Minibinder design against a bacterial ABM domain

The target is a bacterial ABM domain-containing protein. The site lies on a helical stretch containing P60, P61, D62, A64, A65, F67 and L68, together with the loop residues P34, E58 and T59.

Target sequence: MIVVAGNIFIPAEKRAACLEATATLQQATRDKEPGCLAYVFGADPCRDDVIAVYELWETPPDLAAHFLHPNYTNMRAKLGEMGITGADVKKYRVDAVAPVYNSDQIATVDF

The starting binder has 65 residues and no confidently predicted pose on the target.

Starting sequence: SLDWAKVFKTEEERRLIREIISREAAELGKTPEELVAAYRALAGPDVSDEELLAFFRRRLEAALQ

The predicted pose of the binder on its target:
């Protein structure tokens, strides 16, 4: 399981149009790509020049297939066309997953 | 180089996974062998043959649903 998460930077006046222009590609990634468990590029409510990125991929081969997929190529091209200025997006290898709330409805850091 | 028979036990299963791989490879302008090699290269050096076979098994099972 791999998490892909971070920030994409864009002039504030261009962000809304960028998110609108990529919505179909985001939906296509979710709908058509096996092993895509989450895929969202959304507005950071506290920084108007930031698109927050969250992706979840079931296995390393699933993410590898995504990097070869037209949805990825087209998304990257559309983000560039819409005027992104940089990115700080990382991948995280997941070795454990647990709910934030335990069976007593208490938030814990335990796995 | 993958031992497909380890995971795909019937002739029908082997035919279906070949069709899935061939279709995807053609869409990317690759041979089936090139596509499998690309998946391994991008997935990283720690991906085992068993993990890659299991990935393709899940792809077949998804296509049969």

All structures and outcomes here are computed, and none has been confirmed by experiment. Each design makes substitutions in the template, meaning the best binder so far, and is compared with it.

1. A43L, in the binder's second helix, gives a predicted loss. Neither version has a reliable pose, so no contact explains why the larger side chain fares worse. The starting binder remains the template.

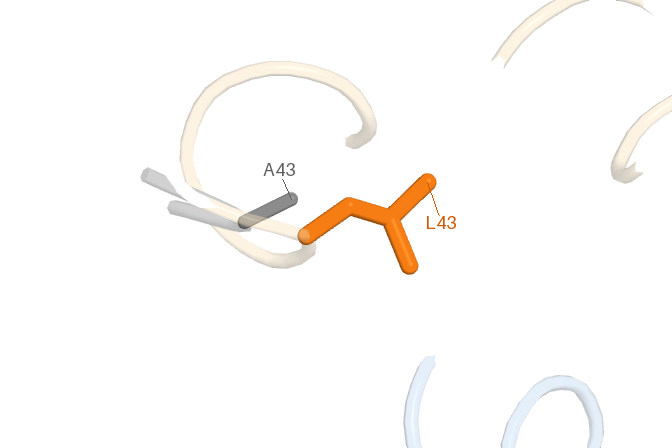
A43L with the old binder laid onto the new pose, the old side chain gray and the new one orange; target residues, blue in the close-ups, are too distant to be drawn here. The close-ups each come from a single predicted structure, whose polar contacts are dashed; the text counts only contacts that most of the models share.

2. Y39H, A43S and R58K together bring a large predicted gain and become part of the template. The binder now has a defined pose. On its second helix, H39 rests against target A65 and L68, and S43 against target P61. On its third, K58 forms salt bridges with target E58 and D62. Nonpolar packing beside a charge anchor plausibly fixes the orientation, though no single substitution can be given the credit.

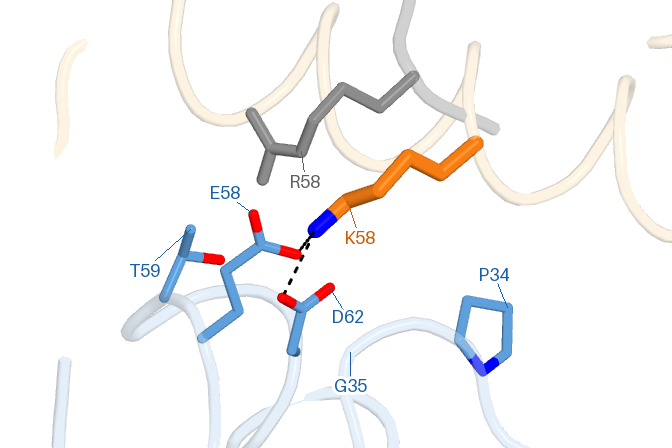
R58K with target P34, G35, E58, T59 and D62.

3. R59Q, in the third helix, leaves the prediction essentially unchanged and is not kept. The arginine only grazes target P34, and the glutamine makes no consistent contact. In this template, the position seems to contribute little.

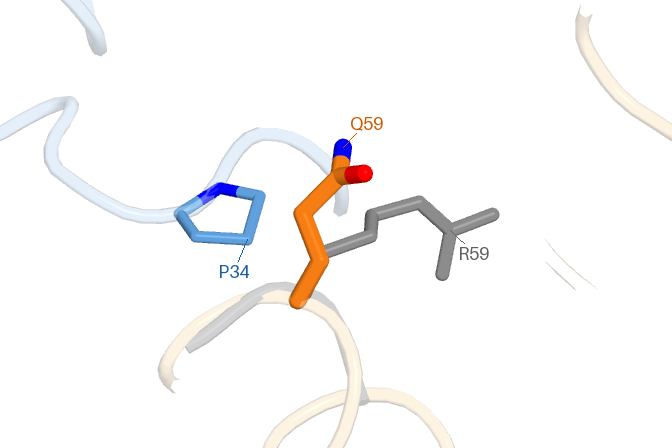
R59Q with target P34.

4. Combining E51Y, L52G and K58V in the third helix produces a large predicted loss, and the template stays. The variant cannot be placed with confidence. In the template, E51 brushes target P60 and P61, L52 packs against P61, and K58 pairs with the two target acids. Valine cannot make those salt bridges, and glycine both removes a packing side chain and tends to weaken a helix. Either could contribute.

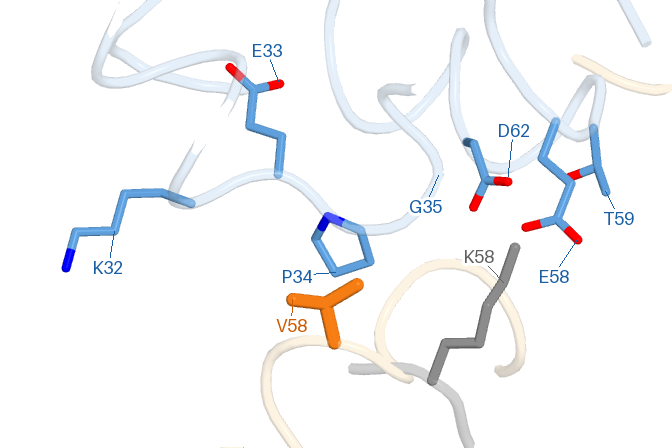
K58V, with the variant laid onto the earlier pose, beside target K32, E33, P34, G35, E58, T59 and D62.

5. F55N, in the third helix, is neutral in the prediction, so F55 stays. The phenylalanine lies across target P61, D62 and A65. Asparagine keeps P61, gives up A65 and hydrogen-bonds to D62, while the binder's loop residue V47 picks up target P60. The new contacts may offset the lost packing, and an aromatic ring appears dispensable here.

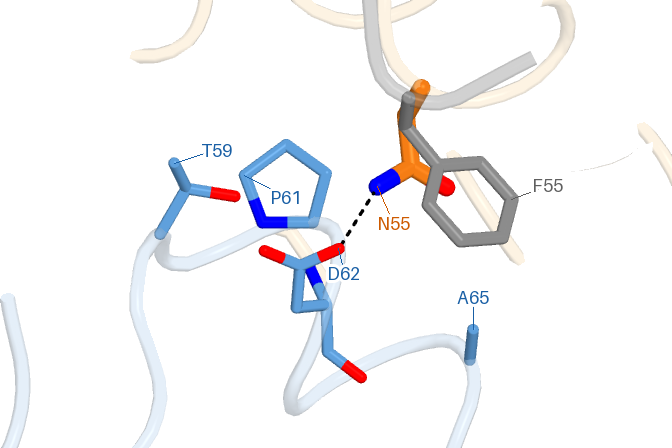
F55N with target T59, P61, D62 and A65.

6. With F55M the result is a predicted gain, and this design becomes the template. Methionine keeps the packing against target P61 and A65 but no longer touches D62. A flexible nonpolar chain may fit these small residues better than a rigid ring does, without pressing against a carboxylate.

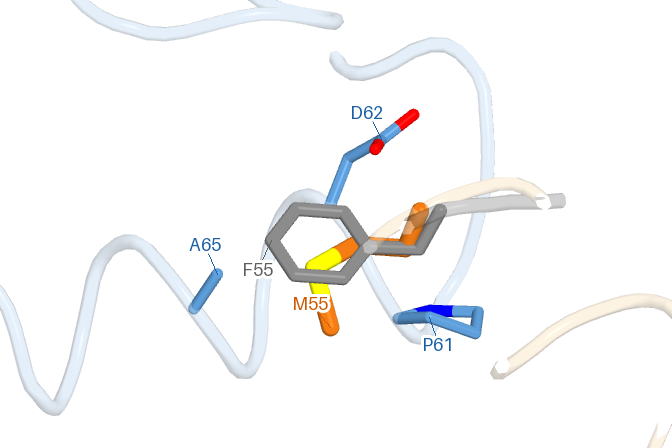
F55M with target P61, D62 and A65.

7. E51D makes no appreciable predicted difference and is not carried forward. The binder's glutamate just reaches target P61, and the shorter aspartate sits more firmly against it. Both are acids with little nonpolar surface to offer a proline ring, which may be why the closer contact adds nothing.

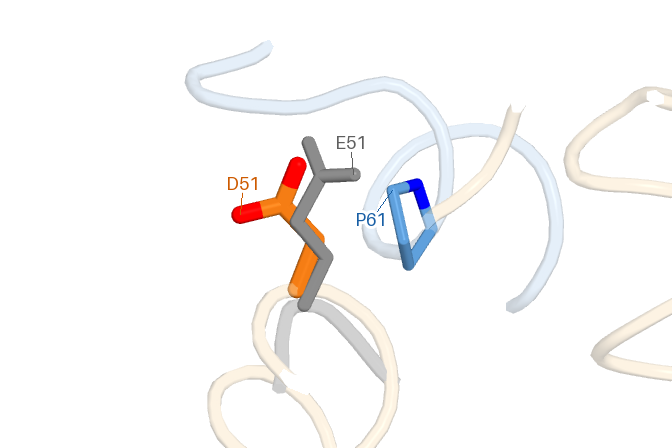
E51D with target P61.

8. A large predicted loss follows K58E, and the lysine is retained. It lies against target P34 while bridging target E58 and D62, whereas the glutamate variant has no dependable pose. A negative charge facing two carboxylates would replace attraction with repulsion. This single substitution is strong evidence that the charge at binder position 58 matters.

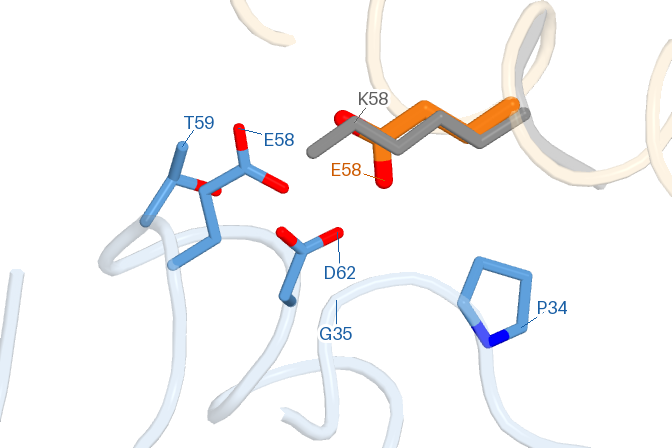
K58E with target P34, G35, E58, T59 and D62.

9. L52D causes a large predicted loss and is dropped. The leucine packs against target P61, and with aspartate the model no longer settles on a pose. The likely cost is a charged group placed where a nonpolar one meets the proline ring. Aspartate may also destabilize the binder's third helix.

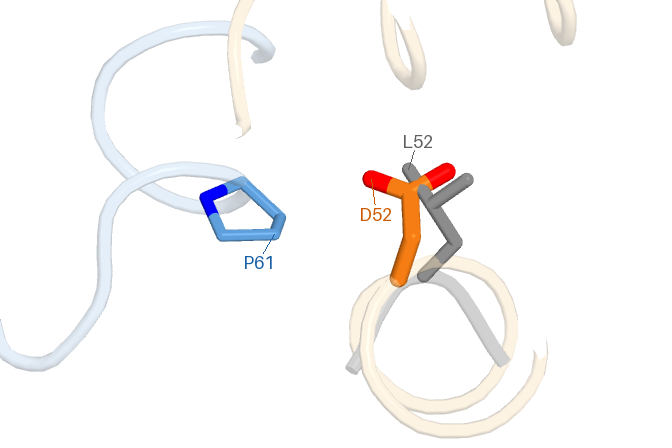
L52D, with the variant laid onto the earlier pose, beside target P61.

10. K58R comes out as a predicted loss, leaving the template as it is. Arginine keeps the contact with target P34 and the salt bridge to D62, but trades the bridge to target E58 for a hydrogen bond to T59. Binder M55 also loses target A65. Positive charge alone seems insufficient, and lysine's compact amino group may be better placed to reach both acids.

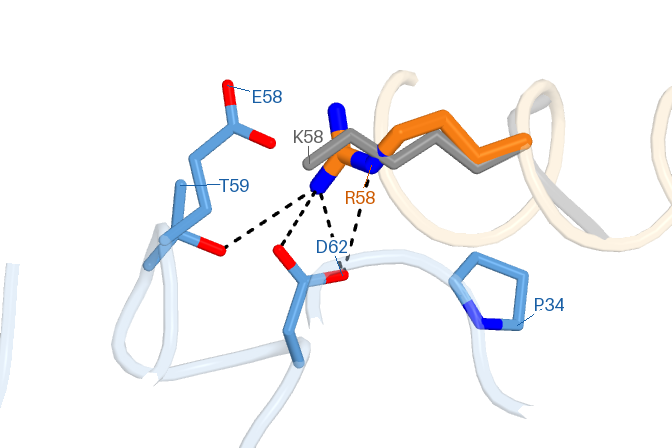
K58R with target P34, E58, T59 and D62.

11. L28M, M55V and R59W together amount to a large predicted loss, and none is kept. In the first helix, M28 meets target L68 just as the leucine does. V55 keeps target P61 but exchanges A65 for D62, while W59 goes beyond the arginine's light touch to pack against target P34 and A65. Binder H39 adds contact with target A64 and a hydrogen bond to the P61 backbone. These added contacts do not explain the loss. Valine's poor helix propensity or the bulk of tryptophan could be involved, but the effects cannot be separated.

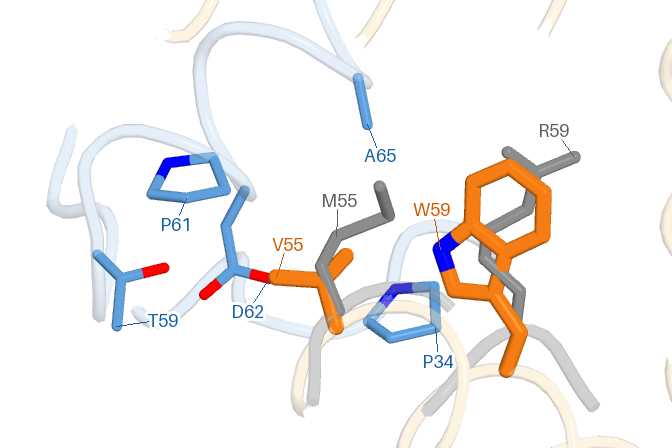
M55V and R59W with target P34, T59, P61, D62 and A65.

12. For S43G the outcome is a large predicted loss, so serine stays. S43 packs against target P61, and the glycine variant has no well-defined pose. Glycine leaves no side chain to meet the ring and may loosen the second helix. Together with the earlier leucine result, obtained on a different template, this suggests that the position suits a small side chain.

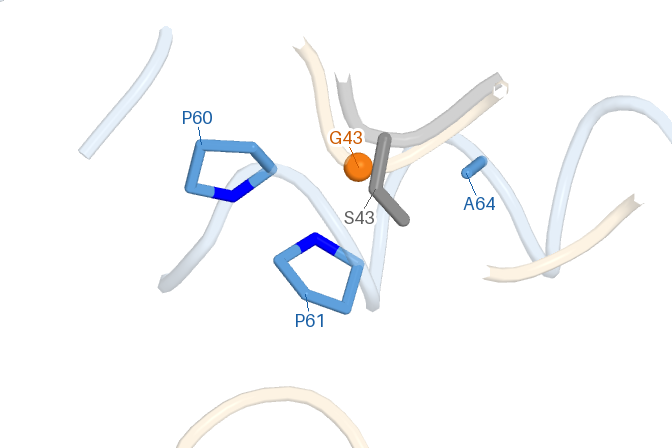
S43G, with the variant laid onto the earlier pose, beside target P60, P61 and A64.

13. R59Q, now made alongside M55, yields a predicted gain and joins the template. The arginine skims target P34, the glutamine skims both P34 and A65, and binder M55 loses its contact with A65. These small shifts do not clearly account for the gain. The same substitution was neutral alongside F55, so its value may depend on that neighbor, one helical turn away.

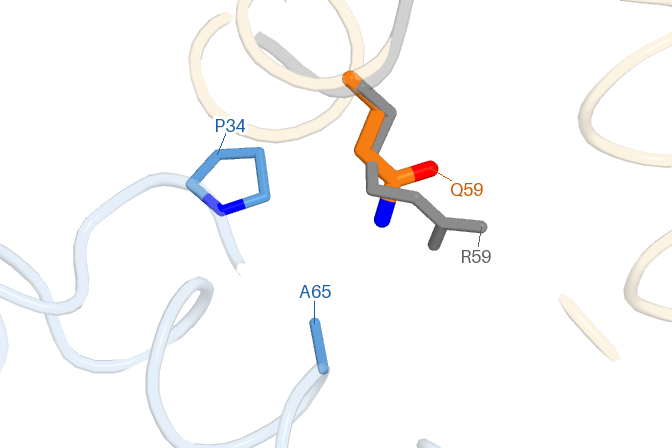
R59Q with target P34 and A65.

14. L35P, in the second helix, leads to a large predicted loss and is set aside. The leucine only brushes target L68, and proline makes no lasting contact. Binder L28 loses its packing against L68 as well. Proline lacks the backbone hydrogen that a helix uses for bonding, so it probably distorts the part of the binder that surrounds L68.

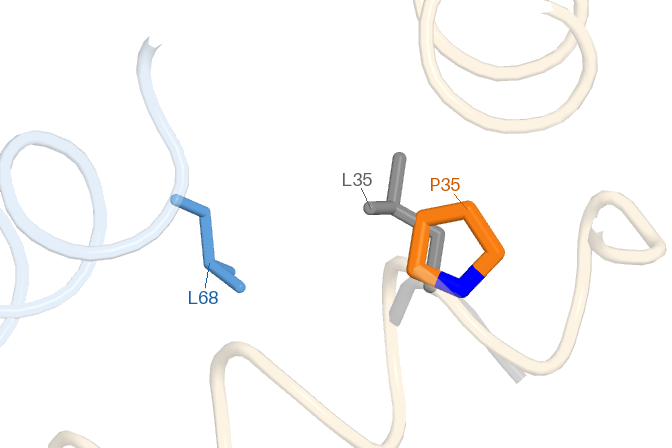
L35P with target L68.

15. L28F registers a predicted loss, and the template keeps its leucine. Both side chains pack against target L68, and binder M55 even regains target A65, so the contacts offer no clear explanation. The larger, flat ring may fit less well between the first helix and L68.

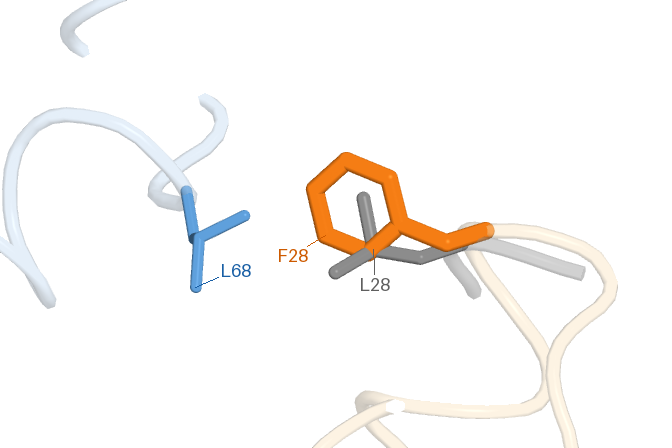
L28F with target L68.

16. The set L42I, E51Y and K58R gives a large predicted loss and is not adopted. In the second helix, I42 keeps the leucine's contacts with target A64 and L68 and adds F67. Y51 packs against target P61, which the glutamate barely reaches. R58 again holds target P34 and D62 and hydrogen-bonds to T59, but lacks the bridge to target E58. K58R was unfavorable alone on the previous template and probably contributes, while the shares of the other two are unknown.

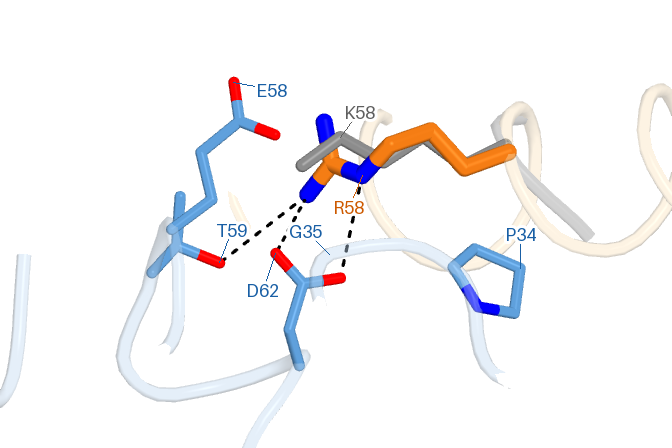
K58R with target P34, G35, E58, T59 and D62.

17. S43G, V47L and K58E combine for a large predicted loss, with the template unchanged. No trustworthy pose remains. In the template, S43 and V47 both pack against target P61, and K58 touches target P34 and bridges the two acids. S43G and K58E each caused a large loss alone, so the result says little about V47L.

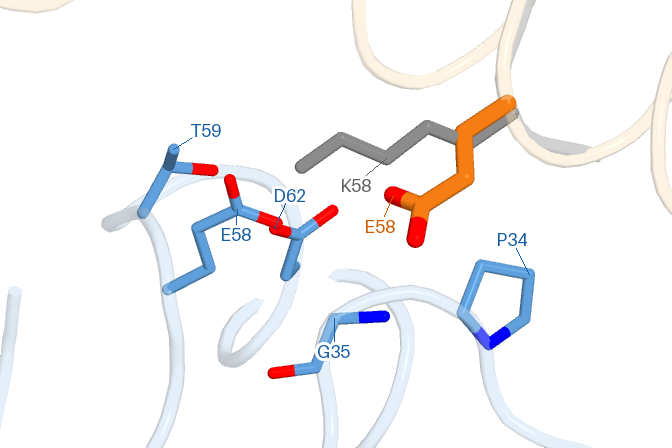
K58E, with the variant laid onto the earlier pose, beside target P34, G35, E58, T59 and D62.

18. E24L, in the first helix, shows a predicted loss and is not kept. The glutamate grazes target L68, and the leucine grazes both L68 and P70. Neither packs firmly, so the substitution may simply leave a nonpolar side chain exposed at the rim of the interface.

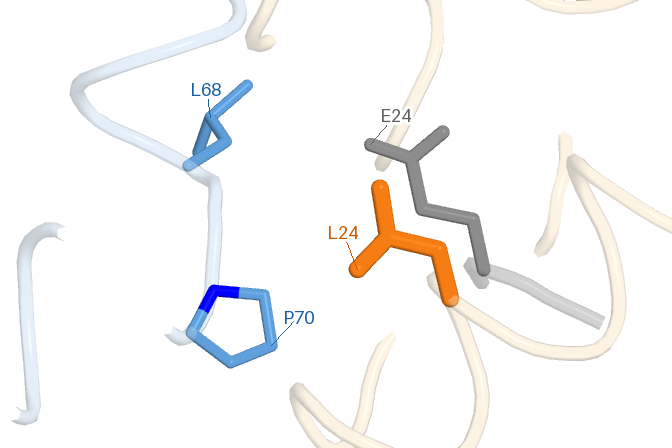
E24L with target L68 and P70.

The best binder overall is design 13, which carries Y39H, A43S, F55M, R58K and R59Q. It has a confidently modelled interface and represents a large predicted gain over the start.

Final sequence: SLDWAKVFKTEEERRLIREIISREAAELGKTPEELVAAHRALSGPDVSDEELLAMFRKQLEAALQ

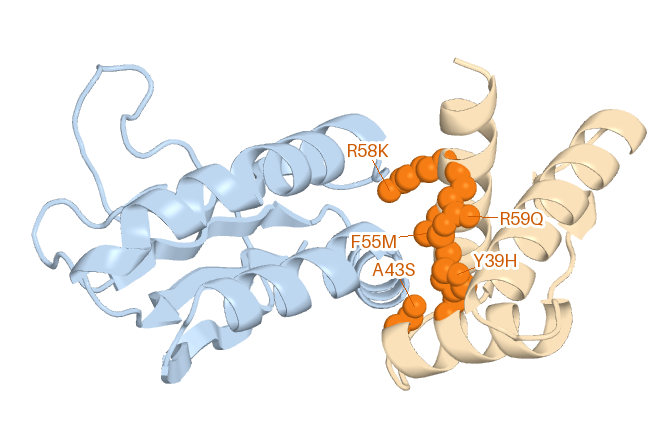
The final complex, with the target pale blue, the binder pale orange and the side chains that differ from the start shown as orange spheres.

The predictions favor a binder that covers two nonpolar patches on the target and supplies a positive charge beside them. Target P61 is surrounded by binder S43, V47, L52 and M55. The preferred side chains there are a small one other than glycine at 43, leucine over aspartate at 52, and flexible methionine at 55. Target L68 is covered by binder L28, A38, H39 and L42, with H39 extending to A65 and L42 to A64. Leucine does better than phenylalanine at 28, while the other three positions have not been varied alone. Binder position 58 favors lysine, which rests against target P34 and reaches both target E58 and D62, where arginine bridges only D62. At the rim, glutamine at 59 is favored when methionine is at 55.

The predictions argue against an acid at binder position 52 or 58, glycine at 43, proline at 35 and leucine at 24. They also give little reason to add bulk merely to touch more of the target, since several designs that gain contacts still show a predicted loss.